The starting design was an 82-residue helical minibinder directed against a type II toxin-antitoxin system toxin of the RelE/ParE family from Shewanella. It lay with its second helix across a mostly helical face of the target, supported by its fourth helix. All structures and binding effects described here came from computation rather than measurement.

Target sequence: MIDLNTVISDVAIWTLEDIESFYTPYIGADRAADLTESLLRDTVSAIEEDPERYRFSARLADKGVRLRERITPDGQFTAIYDFDGETIEVLLFMSTKQDIESLLHRYMIVK

Starting binder sequence: SELWEEELAALEKQPVFQDPMVKLLVSRAKRDIRRAAGVDRDAAEELAQAFIEEVRRNNLTAEELADRLRDLIRALYREIAQ

On binder helix 2, P20, M21 and L24 covered a nonpolar patch that included target I8, I13, L16 and L40. Binder K23, S27, R28 and R31 faced the surrounding acidic residues, target D10, E17, E20 and E37, and R70 reached E37 from helix 4. Each design was made from the best sequence up to that point, called the parent sequence, and compared with it. Edits always refer to binder positions.

Design 1 combined L24F, S27D, R31F and R70K. L24 had rested against target I13, L16, E37 and L40, S27 had hydrogen-bonded to target E17, and R31 and R70 had formed salt bridges with target E20 and E37, respectively. The design was flagged as probably far looser than the parent sequence and was dropped. It could not be placed reliably on the target. An aspartate beside E17 and the loss of a positive charge near E20 may have suited this acidic surface poorly, but the edits were not separated.

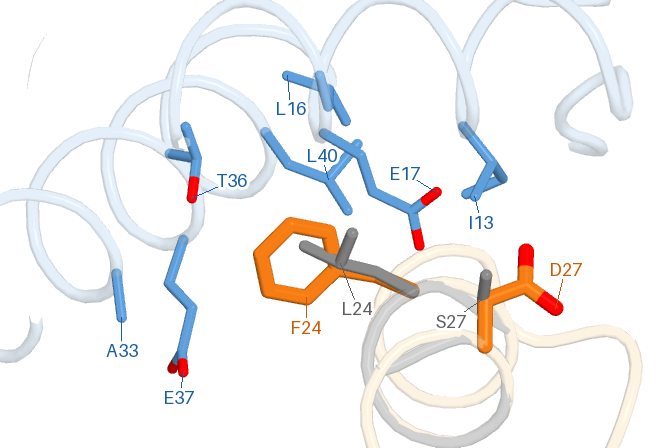
L24F and S27D near target I13, L16, E17 and L40, with the variant overlaid on the parent pose, old side chains in gray, new ones in orange and target residues in blue. Each close-up shows one of several predicted models, with close polar atoms joined by dashes; a bond that most other predictions lack is treated as absent in the text.

Design 2 carried S27K alone, replacing the serine that hydrogen-bonded to target E17. Relative to the parent sequence, the edit made a poorer predicted binder, and it was not kept. K27 formed a salt bridge with E17 and lay against target I13, while binder P20 gained contact with target V7. These contacts did not explain the decline, although an exposed salt bridge may repay little of the cost of ordering and partly desolvating a lysine.

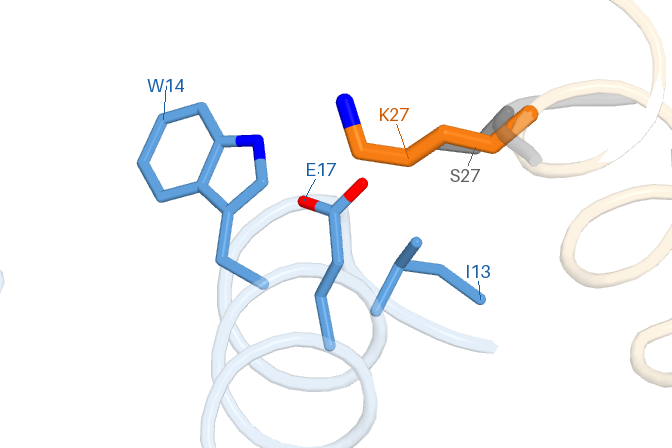
S27K beside target I13, W14 and E17.

Design 3 introduced A10E, K23R, D40A and Y77W. K23 had lain against target I8, hydrogen-bonded to its backbone and paired with target D10, whereas binder A10, D40 and Y77 had made no lasting contact. Carrying these edits, the binder formed a stronger predicted interaction and became the parent sequence. R23 preserved the lysine's interactions and also reached target I13, while W77 on helix 4 met target A29 and D30. Binder E10 and A40 stayed off the interface, and L24 lost contact with target I13 and E37. The larger arginine and tryptophan plausibly covered more surface, but no single edit could be credited.

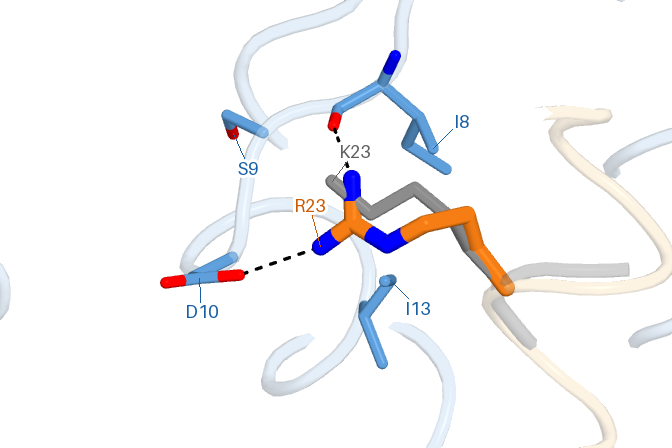
K23R beside target I8, S9, D10 and I13.

Design 4 made the edit L24Y in the middle of the interface, where the leucine now touched target L16 and L40. Predicted binding to the target improved, and this design became the parent sequence. Y24 retained those contacts, extended to target E17 and T36, and hydrogen-bonded to T36. Binder L25 gained contact with target E37, while P20 lost target L40 and W77 lost target D30. Tyrosine probably suited the site because its ring covered the nonpolar floor while its hydroxyl found a partner at the polar rim.

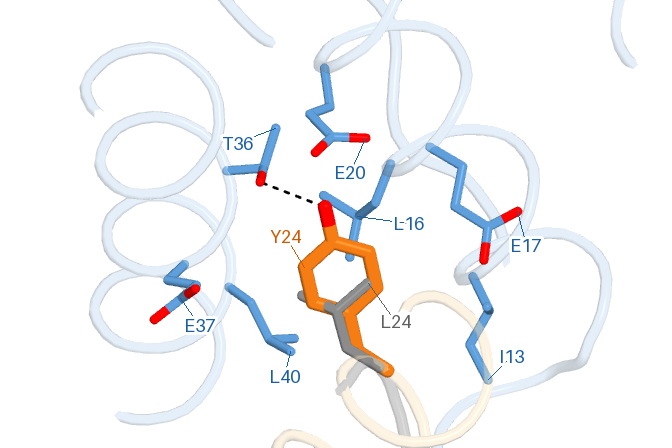
L24Y among target L16, E17, T36 and L40.

Design 5 combined M21Q, Y24M, R28E and R70A. M21 had lain against target E37, L40 and R41, and Y24 had filled the site between target L16 and T36. R28 and R70 had both formed salt bridges with E37. The design was flagged as probably much looser than the parent sequence and was discarded. No dependable bound arrangement emerged. Removing both positive partners of E37 and placing a glutamate nearby was a likely cause, although the loss of the tyrosine and of M21 could also have contributed.

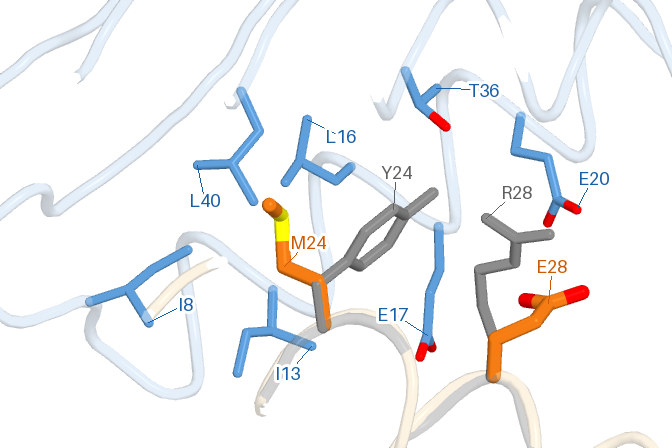
Y24M and R28E, overlaid on the parent pose, near target L16, E20, T36 and L40.

Design 6 tested R70W alone. The arginine had paired with target E37 but also sat near the like charge of target R41. Relative to the parent sequence, the edit made a far poorer predicted binder and was rejected. W70 touched only target A33. The salt bridge from binder R28 to E37 also disappeared, as did the contacts of Y24 with target E17 and L25 with E37. This suggested that R70 helped organize the interface around E37, and that its charge pairing outweighed any repulsion from R41.

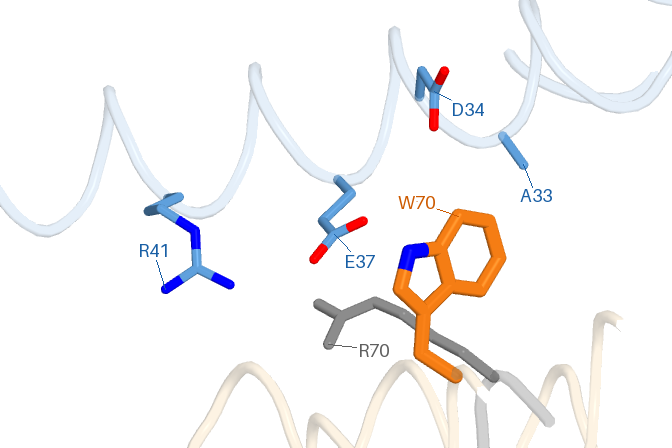
R70W near target A33, D34, E37 and R41.

Design 7 carried R31H, at a position farther along helix 2 where arginine had formed a salt bridge with target E20. The binder's predicted interaction with the target roughly matched that of the parent sequence, which was retained. H31 only grazed target E17. However, binder Y24 gained a hydrogen bond to E20, R28 came into contact with E20, and R74 paired with target D30. The original salt bridge appeared dispensable, perhaps because other residues compensated.

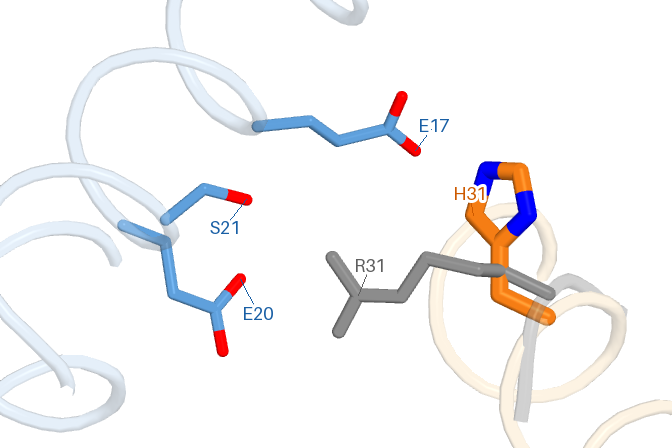
R31H near target E17, E20 and S21.

Design 8 made the edit W77I on helix 4, where the tryptophan had rested against target A29. Binding was tentatively predicted to be unchanged, and the edit was not carried forward. I77 made only marginal contact with A29. The large ring therefore seemed to contribute little in this background, which made Y77W a less likely explanation for the gain in design 3.

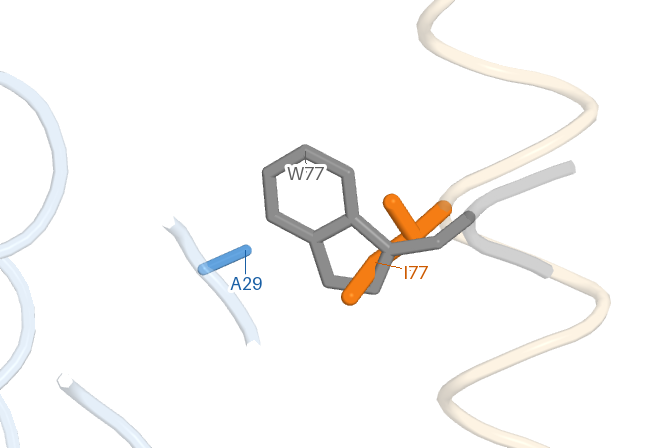
W77I beside target A29.

Design 9 combined M21A, R23Y, Y24M and R31N. M21 and Y24 had shared the surface around target L40, R23 had engaged target I8, D10 and I13, and R31 had paired with target E20. The design was flagged as probably far looser than the parent sequence and was dropped. Its position on the target was uncertain. Since R31 had proved replaceable, the reduced bulk at positions 21 and 24 and the lost charge at position 23 were the more likely causes.

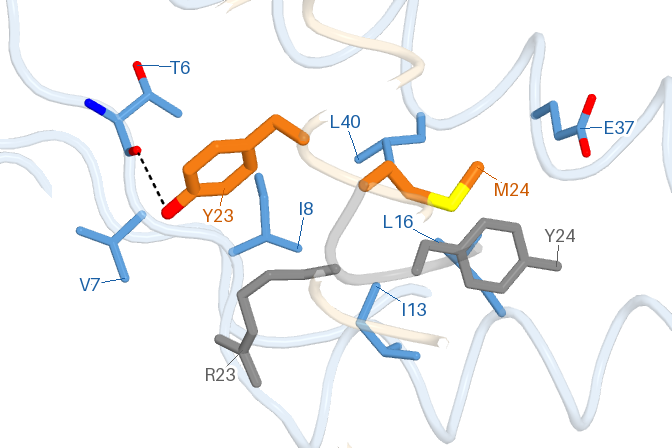
Y24M and R23Y near target I8, I13, L16 and L40.

Design 10 introduced D19N, R23K, Y24L and V39P. Binder D19, in a loop, and V39, in helix 2, had no persistent target contacts. The other edits restored the starting residues in place of R23, which reached target I13, and Y24, which hydrogen-bonded to target T36. Relative to the parent sequence, the result was a much poorer predicted binder and was not kept. K23 still engaged target I8 and D10 but not I13, and L24 resumed its original contacts without the hydrogen bond. Binder P20 regained target L40 and R28 bonded to T36, while L25 lost target E37. N19 and P39 remained off the interface. Undoing L24Y probably accounted for part of the loss, and proline may also have disturbed the helix.

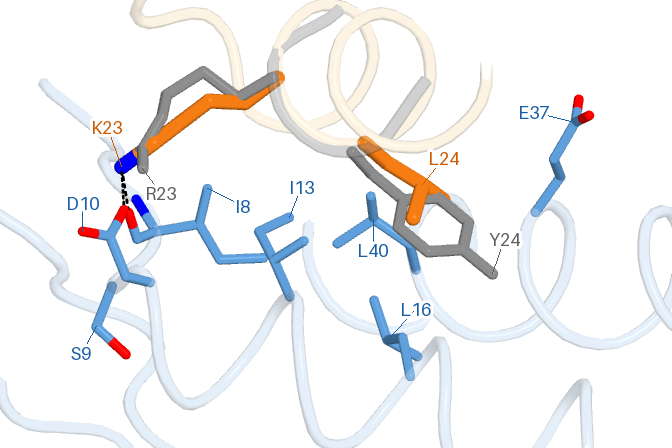
Y24L and R23K near target I8, D10, I13, L16 and L40.

Design 11 combined R23M, Y24R, S27I and R31Q. Along helix 2, the original residues had made polar contacts with target D10, T36, E17 and E20, respectively. Carrying these edits, the binder was predicted to interact far more weakly than the parent sequence, and it was discarded. The model gave no trustworthy placement. The edits removed charge from the acidic rim and introduced it over target L16 and L40, a probable mismatch, although their individual effects were unresolved.

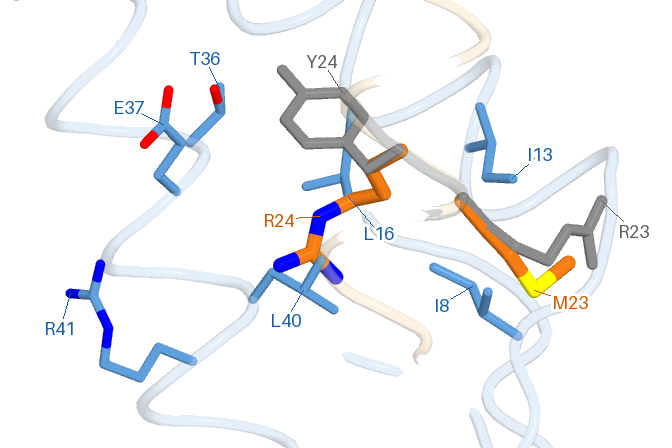
Y24R and R23M, overlaid on the parent pose, near target I8, I13, L16 and L40.

Design 12 carried M21S, R23K, R28K and R70I. M21, R28 and R70 had all converged on target E37, and R23 had bridged to target D10. Predicted binding was sharply reduced, and the parent sequence was retained. The complex could not be modelled with confidence. The lysines preserved charge at positions 23 and 28, but this evidently did not suffice when M21 was shortened and R70 made nonpolar. The result was consistent with the loss of R70 in design 6.

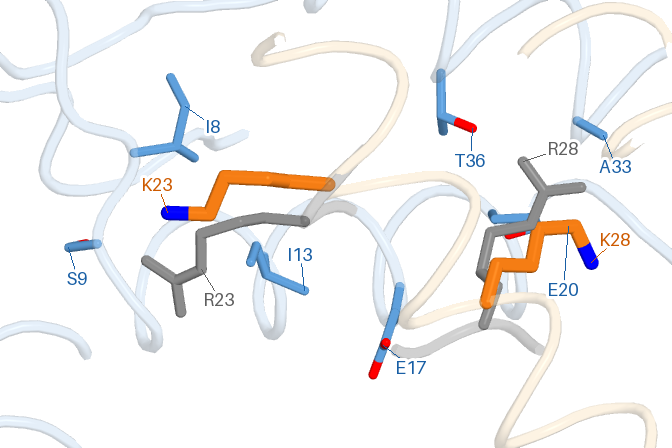
R28K and R23K near target I8, I13, E17, E20 and A33.

Design 13 tested Y24R alone, replacing the ring that contacted target L16, E17, T36 and L40. The edit was flagged as probably far looser than the parent sequence and was rejected. No reliable binding mode was found. Despite the nearby glutamates, the site apparently could not accommodate a charged group over its leucine floor. This edit alone could have accounted for the result of design 11.

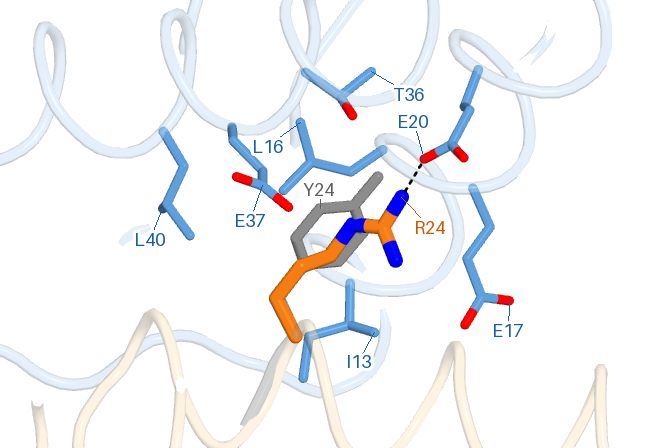
Y24R among target L16, E17, E20, T36 and L40.

Design 14 combined P20W, R23Q, R28M and R70A. P20 had sat against T6 and I8 on the target's strand, and the arginines had paired with target D10 or E37. Relative to the parent sequence, the edits made a far poorer predicted binder, and they were dropped. The binder had no well-defined position on the target. Losing those salt bridges was a plausible explanation, so the effect of the tryptophan could not be judged separately.

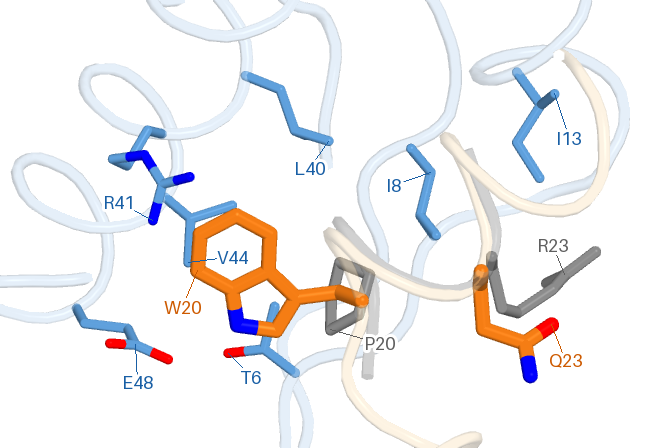
P20W and R23Q near target T6, I8, I13 and L40.

Design 15 carried S27R, again replacing the serine that hydrogen-bonded to target E17. The predicted interaction approximately matched that of the parent sequence, and the edit was not adopted. R27 paired with E17 and lay against target I13 and W14. Binder R31 also bridged to E17, and W77 gained contact with target D30 and A33. As with lysine in the earlier background, the added contacts brought no predicted benefit, possibly because the cost of fixing a long, charged side chain offset them.

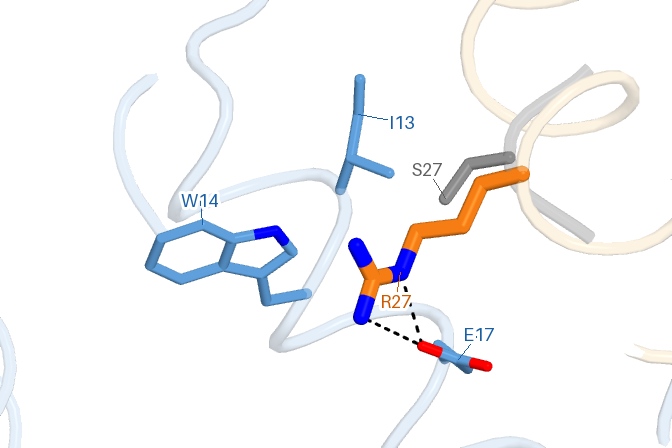
S27R beside target I13, W14 and E17.

Design 16 introduced P20F, R23W, S27N and R70T. P20 and R23 had held the target's strand at I8, R23 had also paired with target D10, S27 had bonded to target E17, and R70 had paired with target E37. Predicted binding was greatly reduced, and the design was discarded. No credible complex was obtained. The loss of R70 may have been sufficient, and the aromatic residues may additionally have crowded the strand.

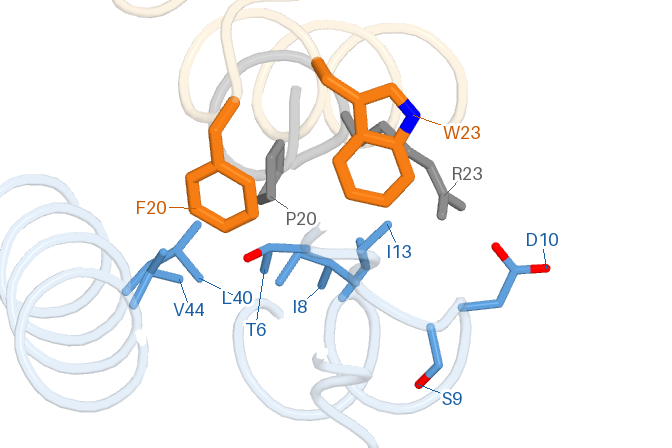
P20F and R23W near target T6, I8, D10 and I13.

Design 17 made the edit R31Y, removing the arginine that paired with target E20. It was flagged as probably indistinguishable from the parent sequence, which was retained. Y31 made no sustained target contact. As with histidine at this position, binder Y24 hydrogen-bonded to E20 and R74 paired with target D30, which W77 now also touched. Position 31 thus appeared peripheral and tolerant of neutral side chains.

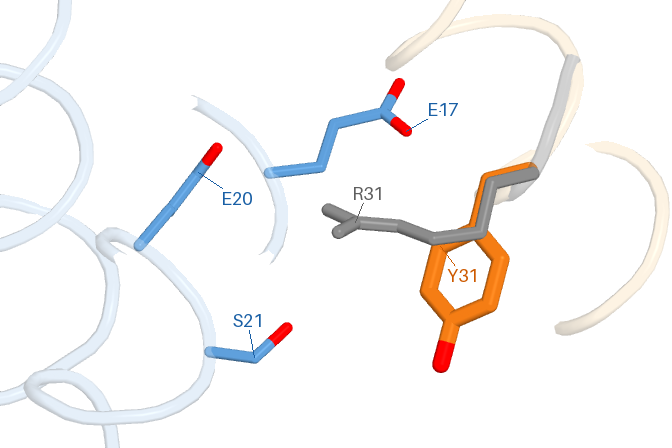
R31Y near target E17, E20 and S21.

The best sequence overall was design 4, which carried A10E, K23R, L24Y, D40A and Y77W. It had a confidently modelled interface and was predicted to bind far better than the starting design.

Final binder sequence: SELWEEELAELEKQPVFQDPMVRYLVSRAKRDIRRAAGVARDAAEELAQAFIEEVRRNNLTAEELADRLRDLIRALWREIAQ

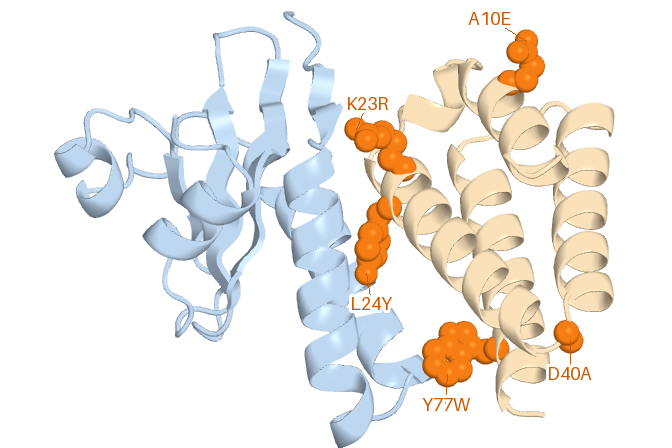
The final complex, with the target in pale blue, the binder in pale orange and the side chains that differ from the start as orange spheres.

Taken together, the predictions favored a binder helix with an uncharged center and basic flanks. Single edits gave the clearest support to tyrosine at binder position 24, covering target L16 and L40 and hydrogen-bonding to T36, and to arginine at position 70, paired with target E37. The favored design also kept a compact P20 against target T6 and I8, a largely nonpolar M21 against target L40, R23 at target I8 and D10, and R28 at target E37, although these were changed only in combination. Serine sufficed at binder position 27, and positions 31 and 77 tolerated the replacements tested singly. The predictions argued against arginine at position 24, tryptophan at position 70, lysine at position 27, and stripping several basic residues from the side of the binder that faced the target's acidic rim.